The starting design is a 125-residue nanobody (VHH) that sits against the strands and adjoining loops of a WD40 repeat domain-containing protein from Actinomycetes. The target sequence may represent a single domain of that protein.

Target: DNTRILTGSNDNTARIWDATTGQPIHQLTGHTGWVRSVAWSPDNTRILTGSNDNTARIWDATTRKLLRRLPRSASTVNALTWSPDNTRILTGSNDNTARIWDATTGQPIHQLTGHT

Starting nanobody: QVQLVETGGGLVQAGGSLRLSCAASGRTLSILVMAWFRQAPGTEREFVALIFRSGNAIYADSVKGRFVISRDNDKNMAYLQMNSLKSEDTAIYYCGAVVRGSSIDVGNPGDYDYWGQGTQVTVSS

Co-folded model of the target and the binder:
């Protein structure tokens, strides 16, 4: 079974590495700003990326195709997590908002805003 | 069943160098990668560098060109050579290891199976 490592980069890509060989095996392109945060879904079928381009994106982990582009936030998307059942995602942004999204449709479910 | 111990921290002037060591013991043949993270007061633990058993390495952008990670598989050691140190490099440096997992987010401390106790690096101006 392959252990894989996911990285984000200031070249605006995310990359997948084989943990045993240390070789890069795939690259996810499409963001127009640094990829600041990355997350595998718990079932390892999808990848979530967050970027200085103010978007979060969901990718198919096998085909590496973009599945969803979440609506733009006001600032960098720098915090990402999946719900344990793979149905929801949480994004956090430098504008002190957190959002919960349906992971299949990309539709927003909740928004929480902190005061500044 | 892996223990990690960091050494080599200390006080150094800006522009200077330090070399950190991480000694692994226990079930060391199961280790896939070793990594360094750091944590400054009031911040989250952040990724610095990771090294594969093969010797290939991944670096955080903030340290590329200044830090070099290496490992000695026979001695179960990882090293972090830190050059051209800046005041913003001041932090507690932690050695981490992954022994298994199907998918690892490099910058997520929760994806690492074992951690050392940390060693303080202080860079004075």
């Amino acid at each position: 079974d392959n252990t894989r490592i996911l990285t984000g980069s200031n070249d605006n890509t995310a990359r997948i590495w084989d943990a045993t060989t240390g070789q890069p095996i795939h690259q996810l392109t499409g963001h127009t700003g640094w990829v600041r945060s990355v997350a595998w879904s718990p079932d390892n079928t999808r990848i979530l990326t967050g970027s200085n381009d103010n978007t979060a994106r969901i990718w198919d982990a096998t085909t590496r195709k973009l599945l969803r582009r979440l609506p733009r936030s006001a600032s960098t998307v720098n915090a990402l997590t999946w719900s344990p059942d793979n149905t929801r995602i949480l994004t956090g942004s430098n504008d002190n908002t957190a959002r919960i999204w349906d992971a299949t449709t990309g539709q927003p479910i909740h928004q929480l805003t902190g005061h500044t | 069943q892996v223990q990690l111990v960091e050494t080599g921290g200390g006080l150094v002037q800006a522009g200077g160098s330090l070399r950190l060591s991480c000694a692994a013991s226990g079930r060391t043949l199961s280790i896939l990668v070793m990594a360094w993270f750091r944590q400054a007061p009031g911040t989250e633990r952040e990724f610095v560098a990771l090294i594969f058993r093969s010797g290939n390495a991944i670096y955080a952008d903030s340290v590329k060109g200044r830090f070099v990670i290496s490992r000695d598989n026979d001695k179960n050691m990882a090293y972090l050579q830190m050059n051209s140190l800046k005041s913003e490099d001041t932090a507690i440096y932690y050695c981490g290891a992954v022994v298994r997992g199907s998918s690892i987010d490099v910058g997520n401390p929760g994806d690492y199976d074992y951690w050392g106790q940390g060693t303080q690096v202080t860079v004075s101006s």

Residues are numbered sequentially along each chain, not by an antibody scheme. All structures and effects on binding described here are computed by a model, and none is measured.

The nanobody's CDR3 runs alongside a target strand, with Ser102, Ile104 and Val106 forming backbone hydrogen bonds to target Arg4 and Leu6. In CDR2, Phe52 rests against target Ile5, Trp17, Ala19 and Gly22, while Ser54 and Asn56 bond to the backbone of target Thr21 and Gly22, respectively. Leu32 and Val33 of CDR1 meet target Thr3 and Ile5, and framework Asp61 reaches target Asn10. Each mutant is compared with the parent, meaning the best design up to that point.

The first mutant combines Phe52Trp and Gly101Leu. In the parent, Phe52 covers the patch around target Ile5 and Trp17, and the Gly101 backbone bonds to target Thr3. Predicted binding is much weaker. The model cannot place the mutant reliably, so its contacts are unknown. Both edits add bulk, and crowding at either site is a plausible cause.

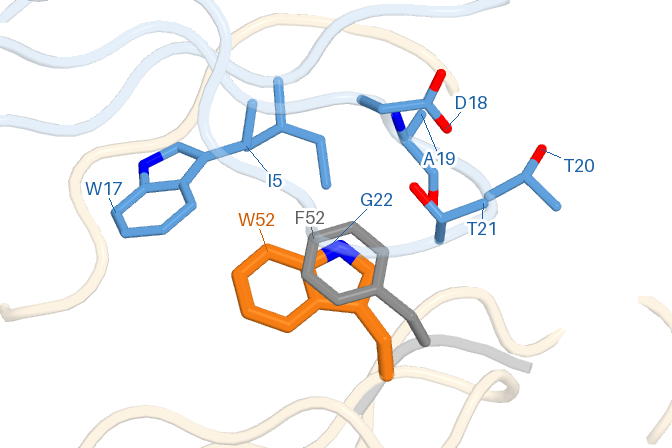
Phe52Trp is shown near target Ile5, Trp17, Ala19 and Gly22, with the old side chain in gray, the new one in orange and target residues in blue. These views use one predicted model apiece and draw its polar contacts as dashes; the text counts only contacts that most of the models share.

Ser54Asn and Ile58Asn both alter CDR2, where Ser54 bonds to the backbone of target Thr21 and Ile58 lies against target Thr7 and Trp17. By the model, this mutant is more likely to bind, and it becomes the parent. Asn54 bonds to the backbone of both Thr21 and Gly22 and nestles against Gly22, whereas Asn58 only grazes Thr7 and Trp17. Elsewhere, binder Asp61 shifts its packing from target Asn10 to Trp34, and binder Val106 loses its packing with target Ile5. The longer reach of the amide at 54 may outweigh the packing given up at 58, although the edits are not tested separately.

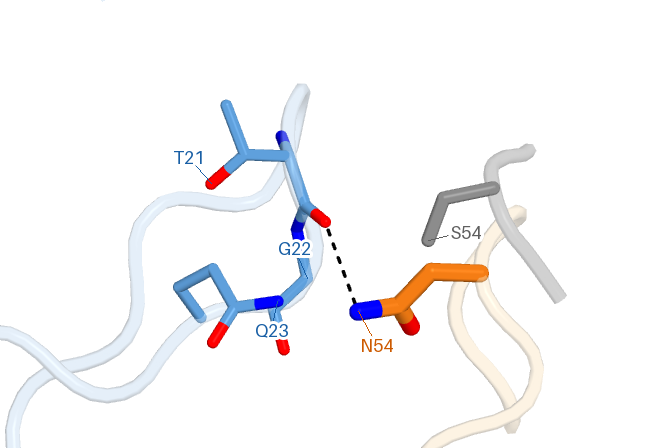
Ser54Asn is shown beside target Thr21, Gly22 and Gln23.

In CDR3, Gly101Pro is paired with Ser103Asp. Gly101 bonds through its backbone to target Thr3, and Ser103 touches target Trp40 and bonds to Asn44. The pair is predicted to be strongly deleterious. Asp103 keeps the Trp40 contact and gains a salt bridge to target Arg4 and a bond to its backbone, but Pro101 merely brushes target Asp1 and Thr3. Binder Ser102 also loses its backbone pairing with Arg4, and Val106 its packing with target Leu6. Proline restricts the backbone and lacks an amide hydrogen, so it may disturb the strand pairing more than a salt bridge can repay.

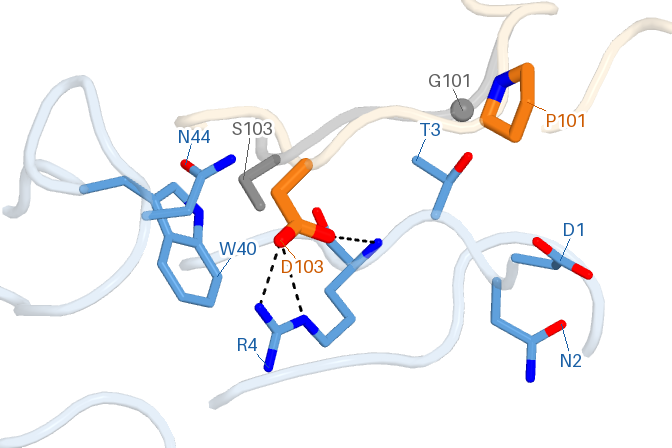
Gly101Pro and Ser103Asp are shown with target Thr3, Arg4, Trp40 and Asn44.

The next mutant carries Ser103Val and Val106Thr. Ser103 contacts target Trp40 and Asn44, while Val106 pairs with the backbone of target Leu6 and fits against Leu6 and Thr7. The model finds this mutant far less likely to bind and gives it no dependable placement. Valine removes a hydrogen-bonding hydroxyl at 103, and threonine puts one into a packed site at 106. Either change in polarity could be responsible.

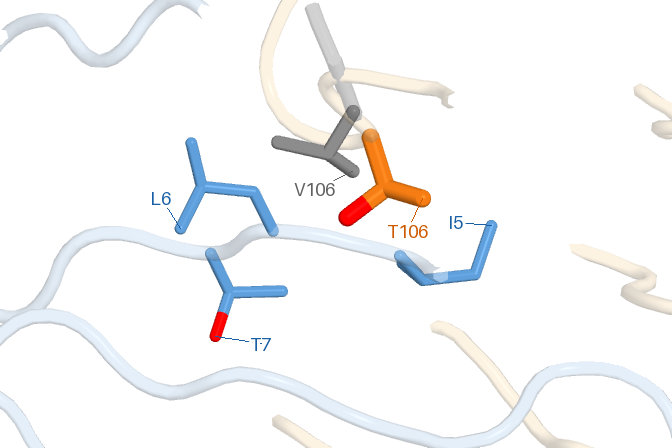
Val106Thr is shown next to target Ile5, Leu6 and Thr7.

Leu32Ile and Asn58Gln change a CDR1 residue that leans on target Thr3 and Ala19 and a CDR2 residue at the fringe of target Thr7 and Trp17. Together they are predicted to be very harmful. No trustworthy complex emerges, so contacts cannot explain why such conservative edits cost so much. Branching closer to the backbone at 32 is one possibility.

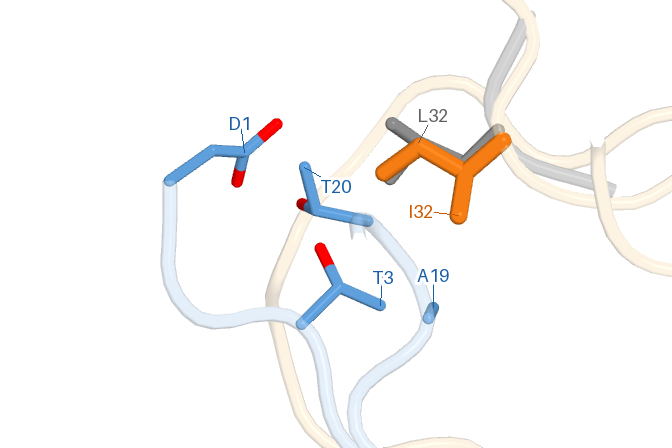
Leu32Ile, laid onto the parent's pose, is shown near target Thr3, Ala19 and Thr20.

Phe52Glu comes with Val106Leu. The parent's Phe52 ring lies over target Ile5, Trp17, Ala19 and Gly22, and Val106 sits against target Leu6 and Thr7. Predicted binding is far weaker, and the binding mode is unresolved. A carboxylate probably suits the largely nonpolar patch under position 52 poorly, and leucine may be too long for the space at 106.

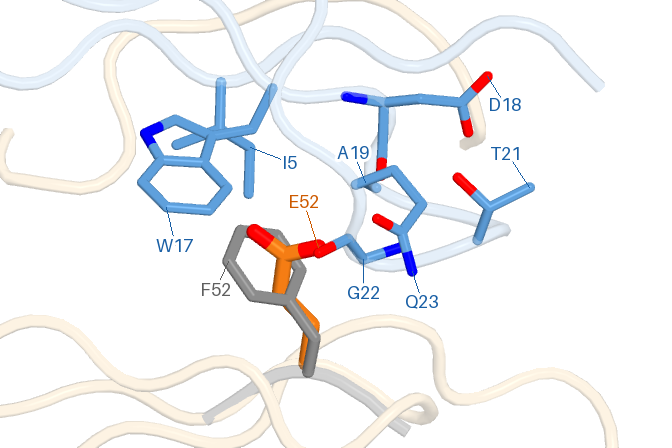
Phe52Glu, superimposed on the parent's pose, is shown among target Ile5, Trp17, Ala19 and Gly22.

Another mutant joins Asn58Phe to Ser102Gly. Asn58 has only marginal contact with target Thr7 and Trp17, and Ser102 pairs backbone to backbone with target Arg4. The combination is predicted to be neutral, and the parent is retained. Phe58 settles against Thr7, and Gly102 preserves the bond to Arg4. This suggests that the serine side chain is dispensable and that extra packing at 58 adds little, though opposing effects could also cancel.

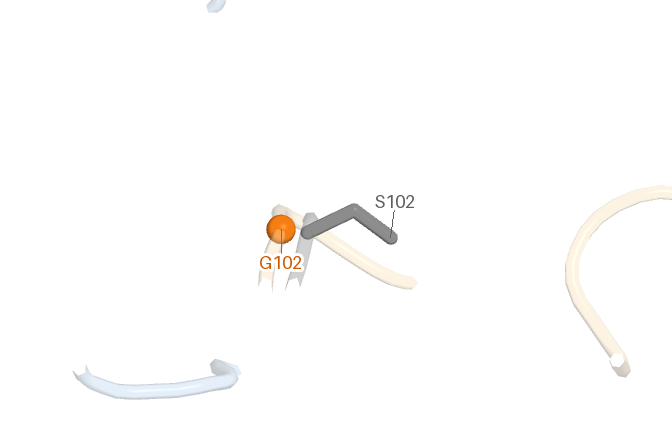
Ser102Gly is shown with no target residue near enough to be drawn.

Asn56Leu and Asn58Trp replace an asparagine that bonds to the backbone of target Gly22 and another that skims target Thr7 and Trp17. By the model, the mutant is much less likely to bind. Leu56 now lies against Trp17, Trp58 spreads over target Thr7, Ser9 and Trp17, and binder Ile104 gains contact with target Thr3. However, binder Asn54 loses both its bond to Gly22 and its packing there. Accommodating the new side chains, particularly the large indole, may pull CDR2 out of its preferred position.

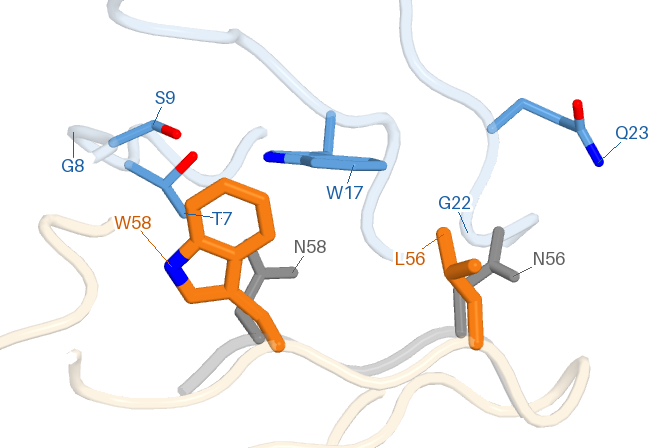
Asn56Leu and Asn58Trp are shown with target Thr7, Ser9, Trp17 and Gly22.

Phe52Gly is combined with Ile104Tyr. Both original side chains touch target Ile5, with Phe52 extending to Trp17, Ala19 and Gly22, and the Ile104 backbone bonding to target Arg4, Leu6 and Trp40. The edits are predicted to be highly deleterious, and the model settles on no convincing arrangement. Loss of the ring probably leaves a gap at 52, while tyrosine may crowd the middle of the paired strand.

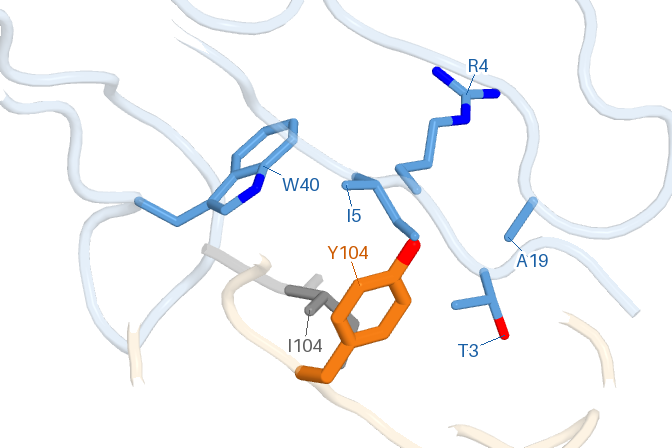
Ile104Tyr, laid onto the parent's pose, is shown near target Thr3, Arg4, Ile5 and Trp40.

Ser102Arg and Asp105Glu lengthen two CDR3 side chains. Ser102 pairs with the backbone of target Arg4, and Asp105 touches target Ala39 and bonds to the backbone of Trp40. Predicted binding is much weaker. Arg102 pairs with the backbone of target Asn2 as well as Arg4, and Glu105 contacts target Val38 and Ala39 but lacks the bond to Trp40. Binder Asp61 gains a bond to target Asn10, yet target Thr3 loses its interactions with binder Leu32 and Gly101, and binder Phe52 comes away from target Ala19. The missing bond at 105 and this wider loosening may together account for the result.

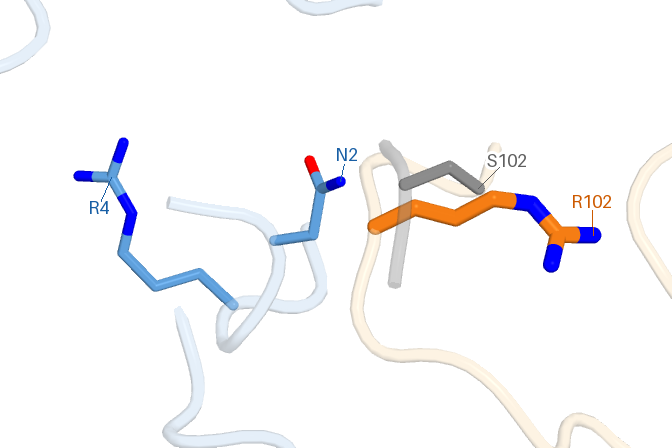
Ser102Arg is shown beside target Asn2 and Arg4, with the parent laid onto the mutant's pose.

Asn54Gln and Val106Ile each add a single carbon. Asn54 bonds to the backbone of target Thr21 and Gly22, and Val106 lies along target Leu6 and Thr7. The model rates this mutant far less likely to bind and cannot position it with confidence. Glutamine may overshoot the backbone groups that asparagine reaches, or the site at 106 may have no room to spare.

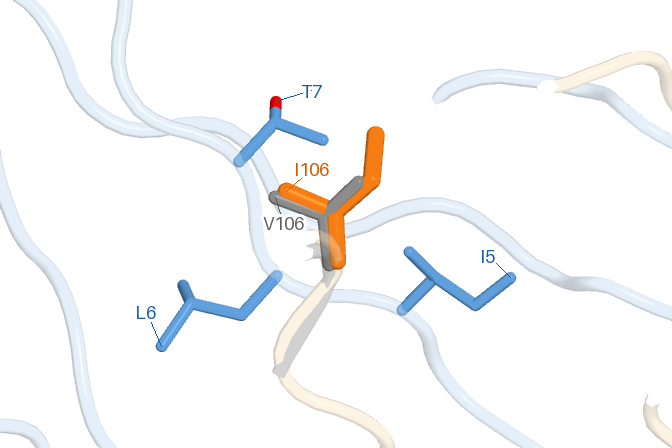
Val106Ile is shown with target Ile5, Leu6 and Thr7.

Phe52Val accompanies Ser102Leu. Phe52 spans target Ile5, Trp17, Ala19 and Gly22, whereas Ser102 meets target Arg4 through its backbone. This pair is predicted to be severely harmful, with no reliable complex to inspect. Valine is probably too small to cover the surface that the ring does, although a penalty for the larger side chain at 102 cannot be excluded.

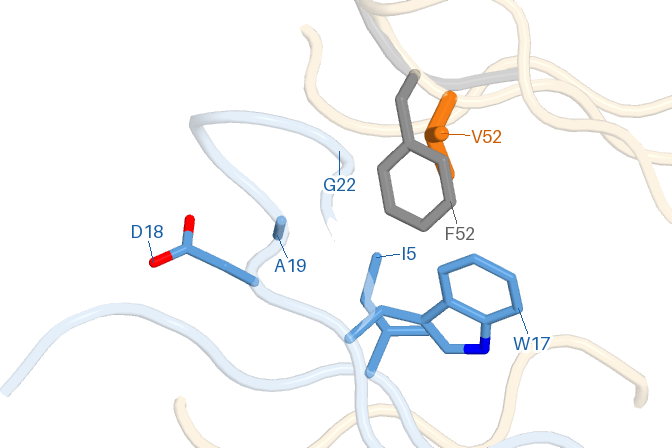
Phe52Val is shown near target Ile5, Trp17, Ala19 and Gly22.

Asn56Met is made together with Ser103Arg. Asn56 bonds to the backbone of target Gly22, and Ser103 touches target Trp40 and bonds to Asn44. The edits are predicted to be beneficial, and both are carried forward in the new parent. Met56 rests on target Trp17. Arg103 bonds to the backbone of target Asn2 and lies along Arg4, Trp40 and Asn44, despite bringing its positive charge close to that of Arg4. These long, flexible side chains may add packing without displacing their neighbors, though neither can be credited alone. Leu56 also reached Trp17 in an earlier mutant, but here binder Asn54 keeps its hold on target Gly22.

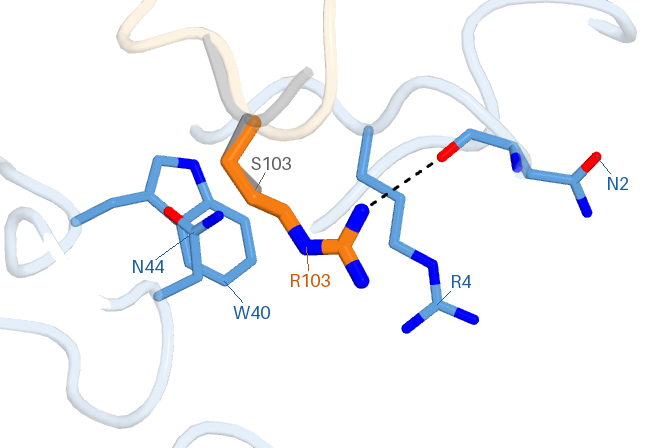
Ser103Arg is shown with target Asn2, Arg4, Trp40 and Asn44.

Leu32Val and Val106Asp are introduced into this parent, in which Leu32 contacts target Thr3, Ala19 and Thr20 and Val106 still lies against target Leu6 and Thr7. Predicted binding is far weaker, and the mutant's placement is uncertain. Burying a charge beside the paired strand is probably costly, and the shorter valine at 32 may fall short of the target loops.

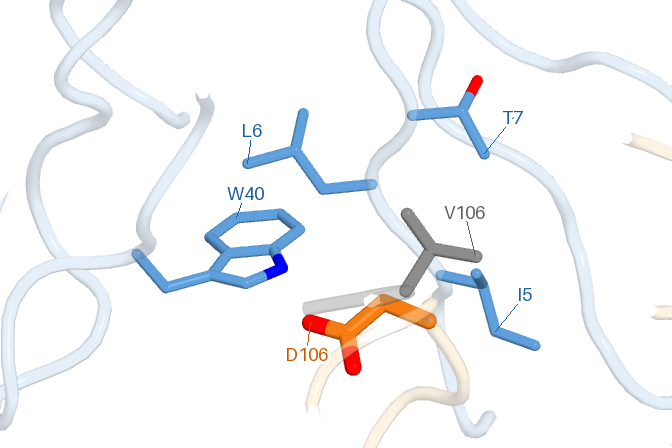
Val106Asp, superimposed on the parent's pose, is shown near target Ile5, Leu6, Thr7 and Trp40.

Arg100Asp and Gly101Glu place adjacent acidic residues in CDR3. Arg100 only just reaches target Thr3, to which the Gly101 backbone bonds. By the model, this mutant is much less likely to bind, and no well-defined complex is found. Every mutant that replaces Gly101 fares poorly, which suggests a need for glycine's small size or flexibility. Each also carries a second edit, however, and here the charge reversal at 100 may contribute.

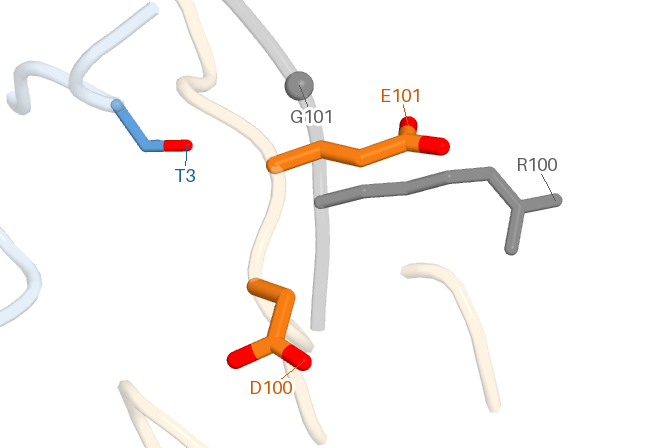
Arg100Asp and Gly101Glu, laid onto the parent's pose, are shown beside target Thr3.

The best design overall carries Ser54Asn, Asn56Met, Ile58Asn and Ser103Arg. Its predicted binding is much stronger than that of the starting design, and its interface is modelled with confidence. The CDR3 strand pairing is preserved, and framework Asp61 lies against target Trp34 and forms a salt bridge with target Arg36.

Final nanobody: QVQLVETGGGLVQAGGSLRLSCAASGRTLSILVMAWFRQAPGTEREFVALIFRNGMANYADSVKGRFVISRDNDKNMAYLQMNSLKSEDTAIYYCGAVVRGSRIDVGNPGDYDYWGQGTQVTVSS

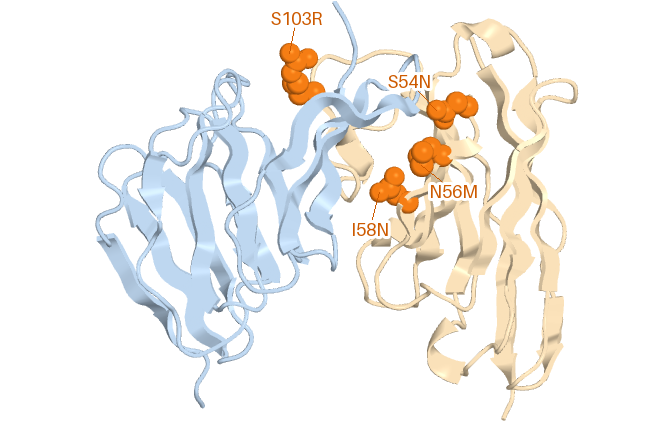
The whole final complex is shown with the target in pale blue, the binder in pale orange and the side chains that differ from the start as orange spheres.

For this target, the predictions favor a binder that pairs its backbone at 102, 104 and 106 with target Arg4 and Leu6 and covers the Ile5 and Trp17 patch with phenylalanine at 52. Because all edits come in pairs, preferences at single positions are inferences. The binder's core appears best served by glycine at 101, a short hydrogen-bonding aspartate at 105, and the closely fitting aliphatic side chains of Leu32, Ile104 and Val106. Predicted gains lie around that core, with asparagine at 54 to bond to the target backbone, flexible methionine at 56 against target Trp17, and long arginine at 103 along target Arg4 and Trp40. Position 58 appears to need little contact, and a small residue suffices at 102. The predictions argue against resizing or charging Phe52, replacing Gly101, making even conservative changes to Val106, and adding bulk or a salt bridge at the expense of neighboring residues' hydrogen bonds to the target backbone.